Designing a minibinder against the sorting domain of a Profundicola chukchiensis protein

The residue to look at first is a lysine on an exposed strand of the target: its long, positively charged side chain rises from a surface that is otherwise largely greasy, with leucines, valines and an alanine around it. A binder here has to satisfy that charge and cover the hydrophobic ground beside it. The target is the T9SS type A sorting domain-containing protein from Profundicola chukchiensis, and the starting binder is a helical minibinder of 86 residues. Every structure and binding effect below is computed, not measured.

Target sequence: MIFSIGLANANLPMDDIDLTKVAVVDTKEKVVLYPNPATTTSEIKVISDKSRIVEVSVYSLLGNKLFERAYSGDDKTIQLNVQNYKKGKYLVKIIFSDGTSEVKALIKQ
Starting design: DSEFLNALAQIILKYRSKIPESEKESYAKKAEKILNEIEKLLKKGGVSPYISSLKKAGGFKTAKSLIKFLEKVLKVVEREVEKANQ

Computed backbone of the complex, before any changes:
């Protein structure tokens, strides 16, 4: 009755929605954020050859937008000045020219 | 740069608009505490928990349900780190 997925063996009754057993979904990163943790600046660096950044936004965990800027898509690096941010975690959203986006956790120290 | 923390950040950003204004400060404090613990555990254990489980997470309609989700994630990470360090 419980053979709805995969191959049967002694170690494989599929648990329902166990957070530990779901395979990693390949989400190819288009950018990296470094340094992270950051103290004064962090840099968004494009690591995918075809990716073009058109917007960057930074949010506090409270949901306030602290930064938003549009870009031409020609920049391979973008500096974020975080000198005046309070210590904590922030949400960085990067929008690409193809309409997709990535979100990075920024750690300010 | 942690893929797992980035996936959690994406979930938080997606659902933050559903949190009532009166709850946002309490939510933010709890969420940051939980994220700090997850970060610490990931560094200690060298574990990369599976991200696809996070992508199936959704439908959070309140701050309480989102926080409960984050607490569940923390417990899972704790277990995986403990197993990895046996």
């Amino acid at each position: 009755m419980i053979f709805s997925i995969g191959l049967a063996n002694a170690n494989l009754p599929m648990d329902d929605i166990d957070l530990t057993k779901v395979a990693v979904v390949d989400t190819k990163e288009k950018v990296v954020l470094y340094p992270n943790p950051a103290t004064t600046t962090s840099e968004i660096k494009v690591i995918s050859d075809k990716s073009r950044i058109v917007e960057v936004s930074v949010y506090s965990l409270l949901g306030n937008k602290l930064f938003e800027r549009a870009y031409s898509g020609d920049d391979k690096t973008i500096q974020l000045n975080v000198q005046n941010y309070k210590k904590g975690k922030y949400l960085v959203k990067i929008i690409f020219s193809d309409g997709t986006s990535e979100v990075k956790a920024l750690i300010k120290q | 740069d942690s893929e797992f923390l980035n996936a959690l950040a994406q979930i938080i950003l997606k659902y933050r608009s559903k949190i009532p204004e009166s709850e946002k400060e309490s939510y933010a404090k709890k969420a940051e505490k939980i994220l700090n613990e997850i970060e610490k555990l990931l560094k200690k254990g060298g574990v990369s928990p599976y991200i696809s489980s996070l992508k199936k997470a959704g439908g959070f309609k309140t701050a309480k349900s989102l926080i409960k989700f984050l607490e569940k994630v923390l417990k899972v990470v704790e277990r995986e780190v403990e197993k990895a360090n046996q």

The lysine is K89 of the target. In the starting model, binder residues E32, N36 and E39 on helix 2 gather around it, while L13 on helix 1 covers target residues Y59, L91, K93 and V103. Binder N6 hydrogen-bonds to the backbone of target A105, and binder Y50 and V76 reach the target loop at K21 and L19.

The first mutant carries Q10S, a substitution on helix 1 facing target V103. It scores above the starting design and becomes the working design. Both the glutamine and the serine pack on V103, though the pose shifts. A plausible reason is size: the shorter serine puts less polar bulk against the valine.

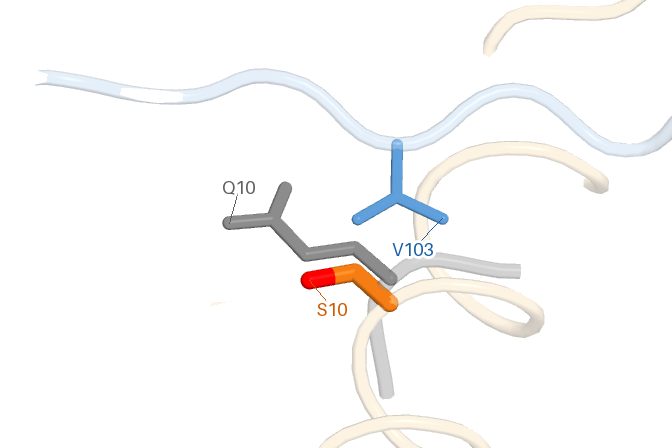
Q10S beside target residue V103, with the old side chain in gray, the new one in orange and the target in blue. In every panel, a dashed line is a polar contact in that particular model; the text goes by what most predictions agree on, which may be fewer bonds.

The next mutant combines L5F on helix 1 with K56R in a loop. It is predicted to destabilize the complex severely, so the working design stays. L5 only grazes target A105, whereas F5 packs against it; K56 has no steady contact, and R56 merely brushes target P13. Binder A9 loses its own packing on A105. The bulkier phenylalanine may crowd this spot, but the pair cannot say which substitution does the harm.

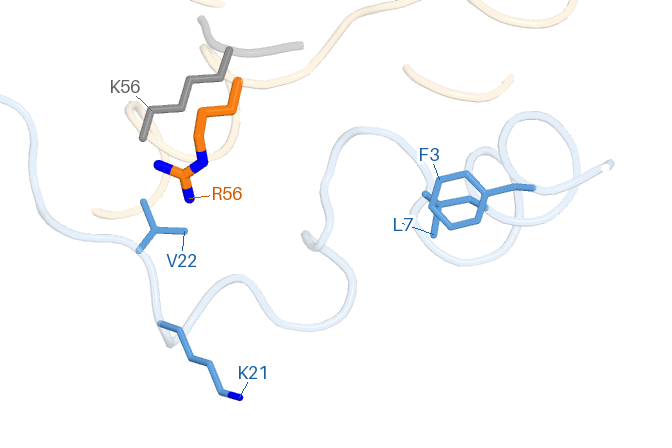
K56R, shown with target residues F3, L7, K21 and V22.

E3N on helix 1 and N36D on helix 2 come together in another mutant. Predicted binding is reduced, and the working design is kept. E3 hydrogen-bonds to and packs on target T27, despite lying near the like-charged E29; N3 keeps only faint touches on D26 and E29. At the other site, D36 replaces a hydrogen bond to K89 with a salt bridge, while binder E32 loses its hydrogen bond to the K89 backbone. The lost contacts may outweigh the new charge pairing, though the two effects are not separated.

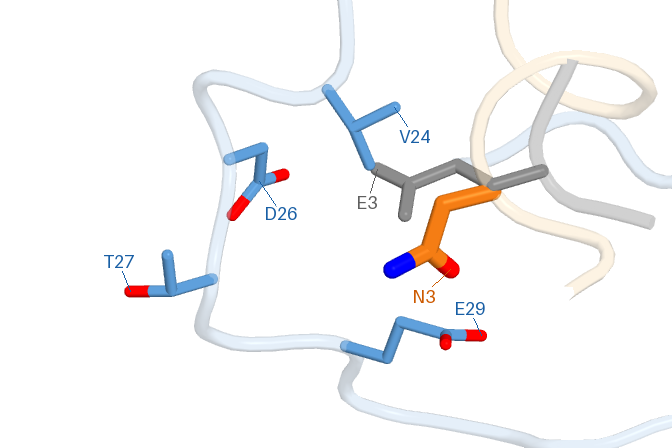
E3N, shown with target residues V24, D26, T27 and E29.

Four substitutions make up the following mutant: N6S, S10Q and R16A on helix 1, and I51V on helix 3. It scores below the working design, which stands. S6 trades packing on K104 and a hydrogen bond to the A105 backbone for one to the V103 backbone. Q10 still packs on V103 and adds a hydrogen bond to S101. R16 packs on L61, L62 and G63 and hydrogen-bonds to the backbone of both leucines; A16 is left with light touches. I51 grazes T27, and V51 has no steady contact. The short A16 probably leaves the leucines less covered, but the loss belongs to the set as a whole.

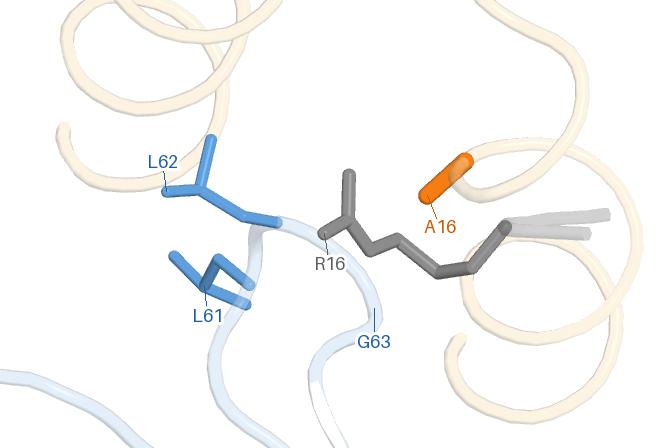
R16A, shown with target residues L61, L62 and G63.

L35R changes a helix 2 residue that packs on target L61 and K89. The substitution is predicted to be highly damaging, and the working design is retained. The model finds no reliable placement for this mutant, so its contacts cannot be read. Arginine would bring positive charge towards K89, and repulsion is a likely cause.

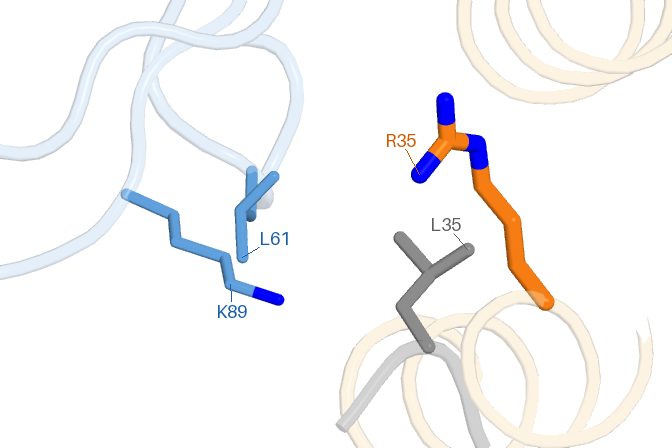
L35R, shown with target residues L61 and K89.

L5F now appears by itself, on helix 1 near A105. Predicted affinity is far lower, and the working design does not change. Again the model gives no trustworthy pose. This single substitution is enough for a large predicted loss, which fits the idea that a large aromatic ring is too bulky beside the small alanine.

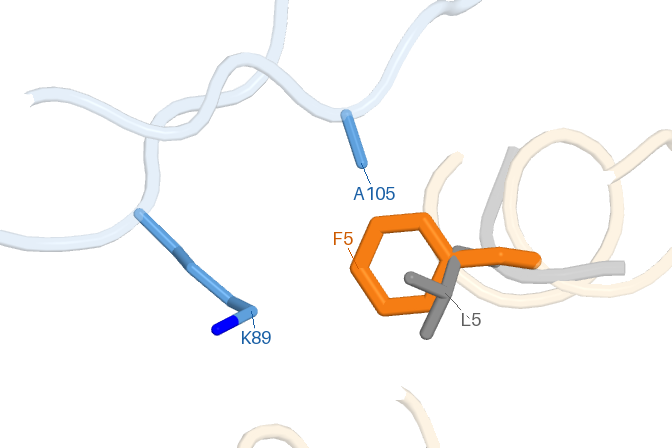
L5F, with the mutant laid onto the earlier design's pose, near target residues K89 and A105.

I51V is also taken alone, on helix 3, where the isoleucine lightly touches T27. The mutant scores far below the working design, which remains in place. No dependable pose emerges, and so slight a change in size at so slight a contact does not explain the drop. The four-substitution mutant that included I51V fell less, another reason for caution.

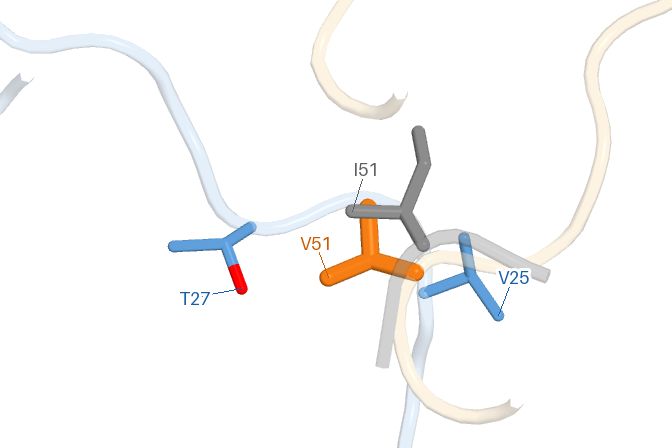
I51V, shown with target residues V25 and T27.

A9M enlarges a helix 1 residue that packs on A105. Predicted binding is reduced, and the working design carries on. M9 touches more of the target, packing on L61, K89, L91 and A105, but the pose shifts and binder A28 loses its packing on L61. The longer side chain may push the helix from its preferred seat; more contact is not automatically better.

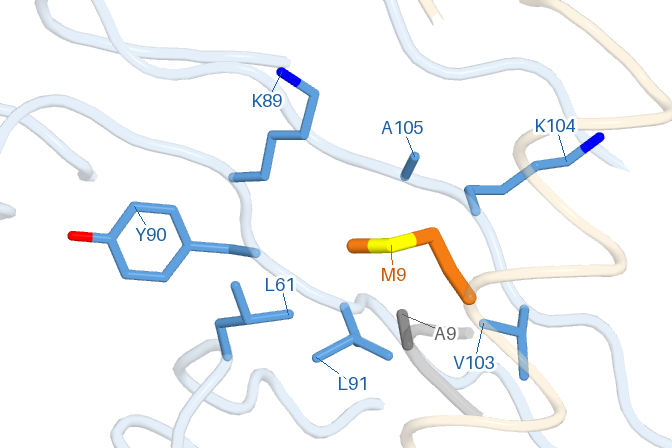
A9M, shown with target residues L61, K89, Y90, L91, V103, K104 and A105.

R16L on helix 1 and N36D on helix 2 are paired in the mutant that follows. The pair is predicted to stabilize the complex, and it becomes the working design. L16 gives up the arginine's hydrogen bonds to the backbone of L61 and L62 but still packs on both leucines and G63. D36 exchanges a hydrogen bond to K89 for a salt bridge. A greasy side chain by the leucines and a negative one by the lysine are both sensible matches, though neither can be credited alone.

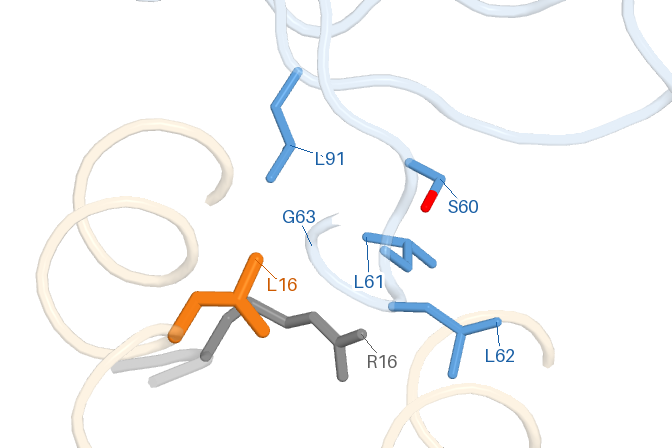
R16L, shown with target residues S60, L61, L62, G63 and L91.

V76S sits on helix 4, where the valine just brushes target I17. The substitution is predicted to be advantageous, and the working design now carries it. S76 makes no steady contact in this model and the pose shifts, so the contacts do not account for the gain.

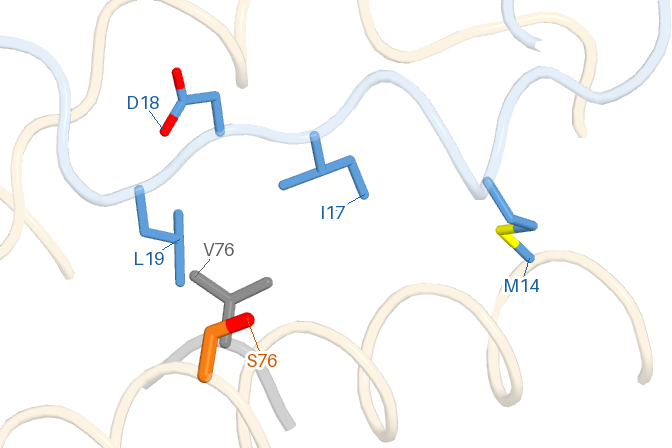
V76S, shown with target residues M14, I17, D18 and L19.

Another mutant brings Y27F on helix 2, V47I in a loop, and I51P and K55E on helix 3. It scores above its predecessor and becomes the working design. Little happens at the changed positions: F27 grazes L61 as Y27 did, P51 loses a light touch on A23, and positions 47 and 55 have no steady contact before or after. The gains lie elsewhere, with an E32 salt bridge to K89, P49 packing on L19 and S52 hydrogen-bonding to the A23 backbone. L16 loses its packing on L62. How the four substitutions produce this is not clear, and none can be singled out.

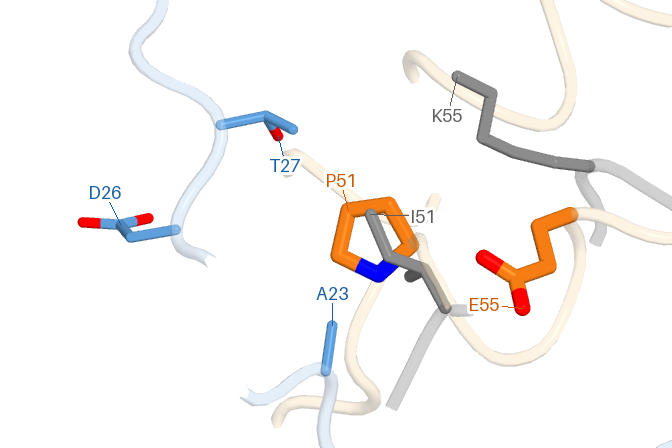
K55E and I51P, shown with target residues A23, D26 and T27.

L16I on helix 1, E25L and L35G on helix 2, and S76Q on helix 4 form the next set. Together they are predicted to be strongly damaging, and the working design holds. I16 packs on L62 as well as G63, and L25 packs on L62 where E25 only touched it. Against that, G35 loses the leucine's packing on L61 and K89, and Q76 loses the serine's packing on L19. Removing the side chain at 35 is a likely contributor, not a proven one.

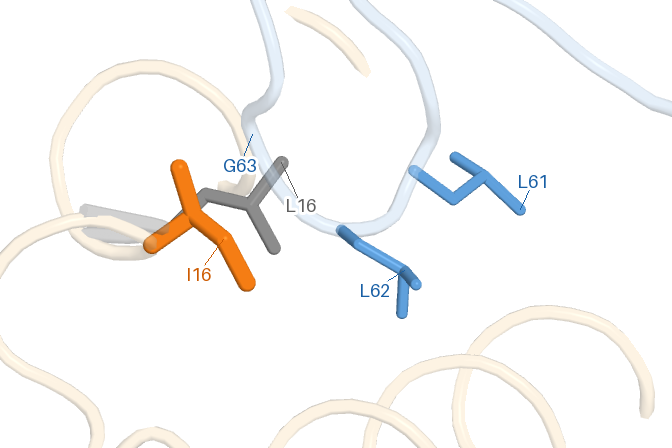
L16I, with the old binder laid onto the new pose, near target residues L61, L62 and G63.

A further mutant joins L16M on helix 1 to F69N, K75A and E80M on helix 4. Its predicted affinity is much lower, and the working design is unchanged. M16 extends its packing to L61 and L91 alongside G63. N69 abandons M14, M80 abandons L19, and position 75 makes no steady contact either way. E32 also loses its packing on G88 and K89 and its hydrogen bond to the K89 backbone. Swapping a greasy phenylalanine for polar asparagine beside a methionine is a reasonable suspect, but the set does not isolate it.

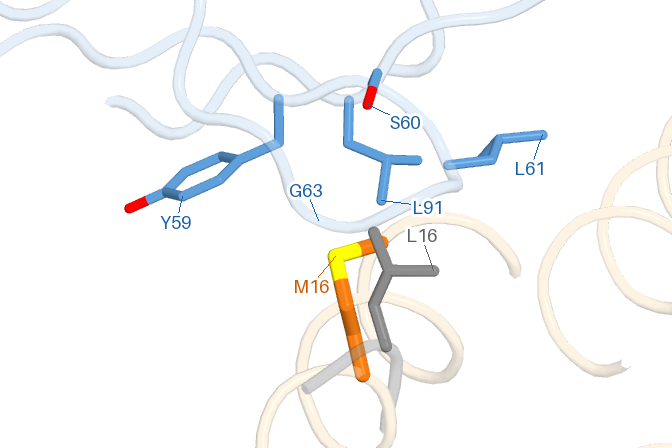
L16M, shown with target residues Y59, S60, L61, G63 and L91.

N6S on helix 1, S52K on helix 3, and S76V and E82K on helix 4 are tested together. This mutant scores far below the working design, which stays. S6 hydrogen-bonds to K104 and the V103 backbone instead of packing on K104 and bonding to the A105 backbone. K52 loses both packing on A23 and the hydrogen bond to its backbone. V76 packs on M14 as well as L19, and position 82 has no steady contact in either form. The lost anchors at 6 and 52 may matter, but blame cannot be divided.

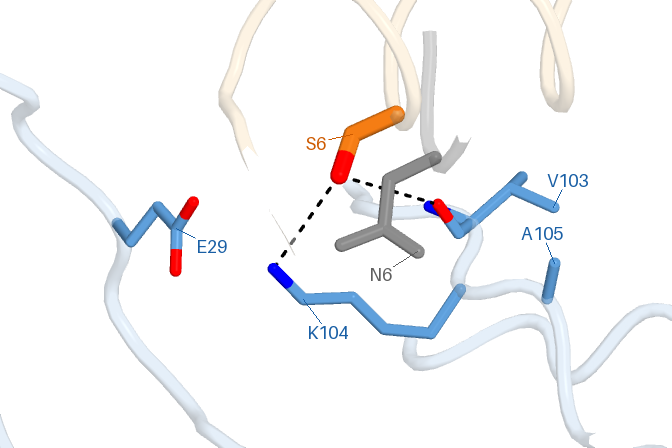
N6S, shown with target residues E29, V103, K104 and A105.

I12Q is a single substitution on helix 1, where the isoleucine lightly touches L61 and L91. It is predicted to destabilize the complex badly, leaving the working design as it is. The model yields no reliable pose. A polar glutamine is a poor match for two leucines, which is the likeliest reason.

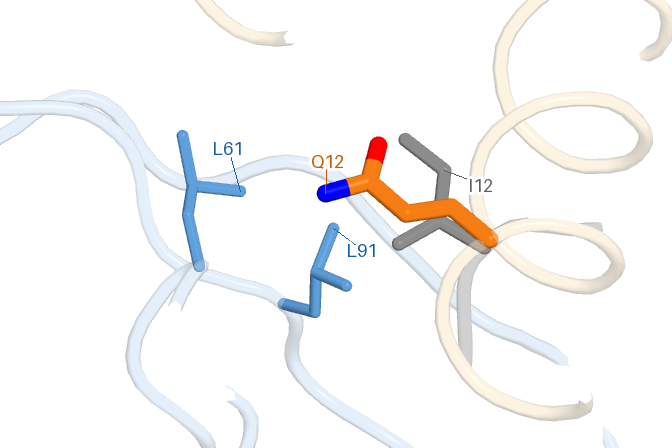
I12Q, shown with target residues L61 and L91.

Y50L replaces a loop tyrosine that packs on V22. Predicted binding is essentially unchanged, so the working design is not replaced. L50 makes no steady contact, and S52 loses its packing and hydrogen bond at A23. The prediction tolerates these losses, and the contacts do not show why.

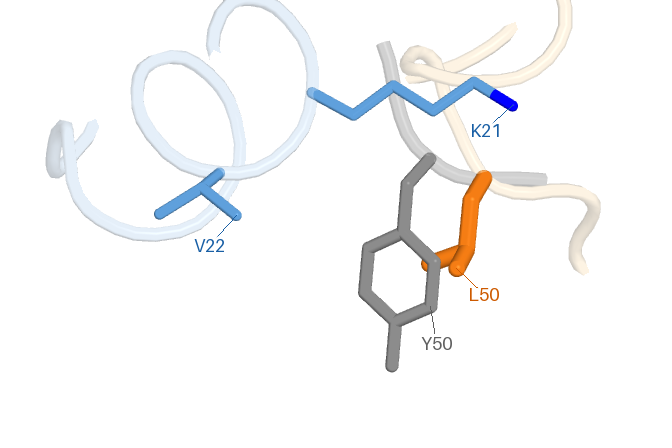
Y50L, shown with target residues K21 and V22.

The overall best is therefore the mutant that introduced Y27F, V47I, I51P and K55E, which also carries Q10S, R16L, N36D and V76S. It scores far above the starting design.

Final design: DSEFLNALASIILKYLSKIPESEKESFAKKAEKILDEIEKLLKKGGISPYPSSLEKAGGFKTAKSLIKFLEKVLKSVEREVEKANQ

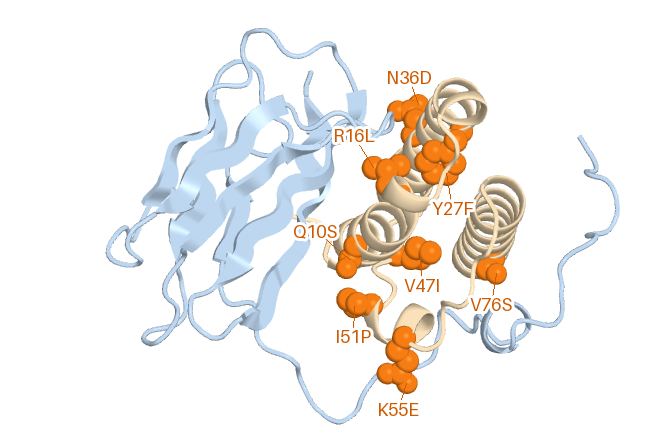
The whole final complex, with the target in pale blue, the binder in pale orange and the side chains that differ from the start as orange spheres.

What the predictions favor is a binder that answers K89 with negative charge and covers its surroundings with well-sized hydrophobic residues. In the final model, E32, D36 and E39 all form salt bridges with K89. Aspartate at 36 appears in one losing pair and one winning pair, so its own value remains open. Position 35 needs a hydrophobic side chain: leucine packs on L61 and K89, arginine alone is heavily penalized, and glycine appears only in a losing set.

On helix 1, L13 spans Y59, L91, K93 and V103 and is never varied. Position 12 favors isoleucine over polar glutamine, and position 5 favors leucine over phenylalanine. Near A105, small A9 is preferred to methionine, and serine at 10 is preferred to glutamine. Leucine suits 16, while alanine, isoleucine and methionine there occur only in losing sets. N6 is best left alone for now, since both sets containing N6S lose.

At the target loop around L19, position 76 favors serine over valine, although the reason is unclear. F69 on M14 and K72, which pairs with D15, look worth keeping, but neither has been tested alone. Position 50 accepts tyrosine or leucine. Position 51 is uncertain: valine alone is predicted to be very damaging, while proline arrives within a winning set. Above all, the predictions advise against positive charge beside K89, polar side chains against the leucines, and extra bulk near A105.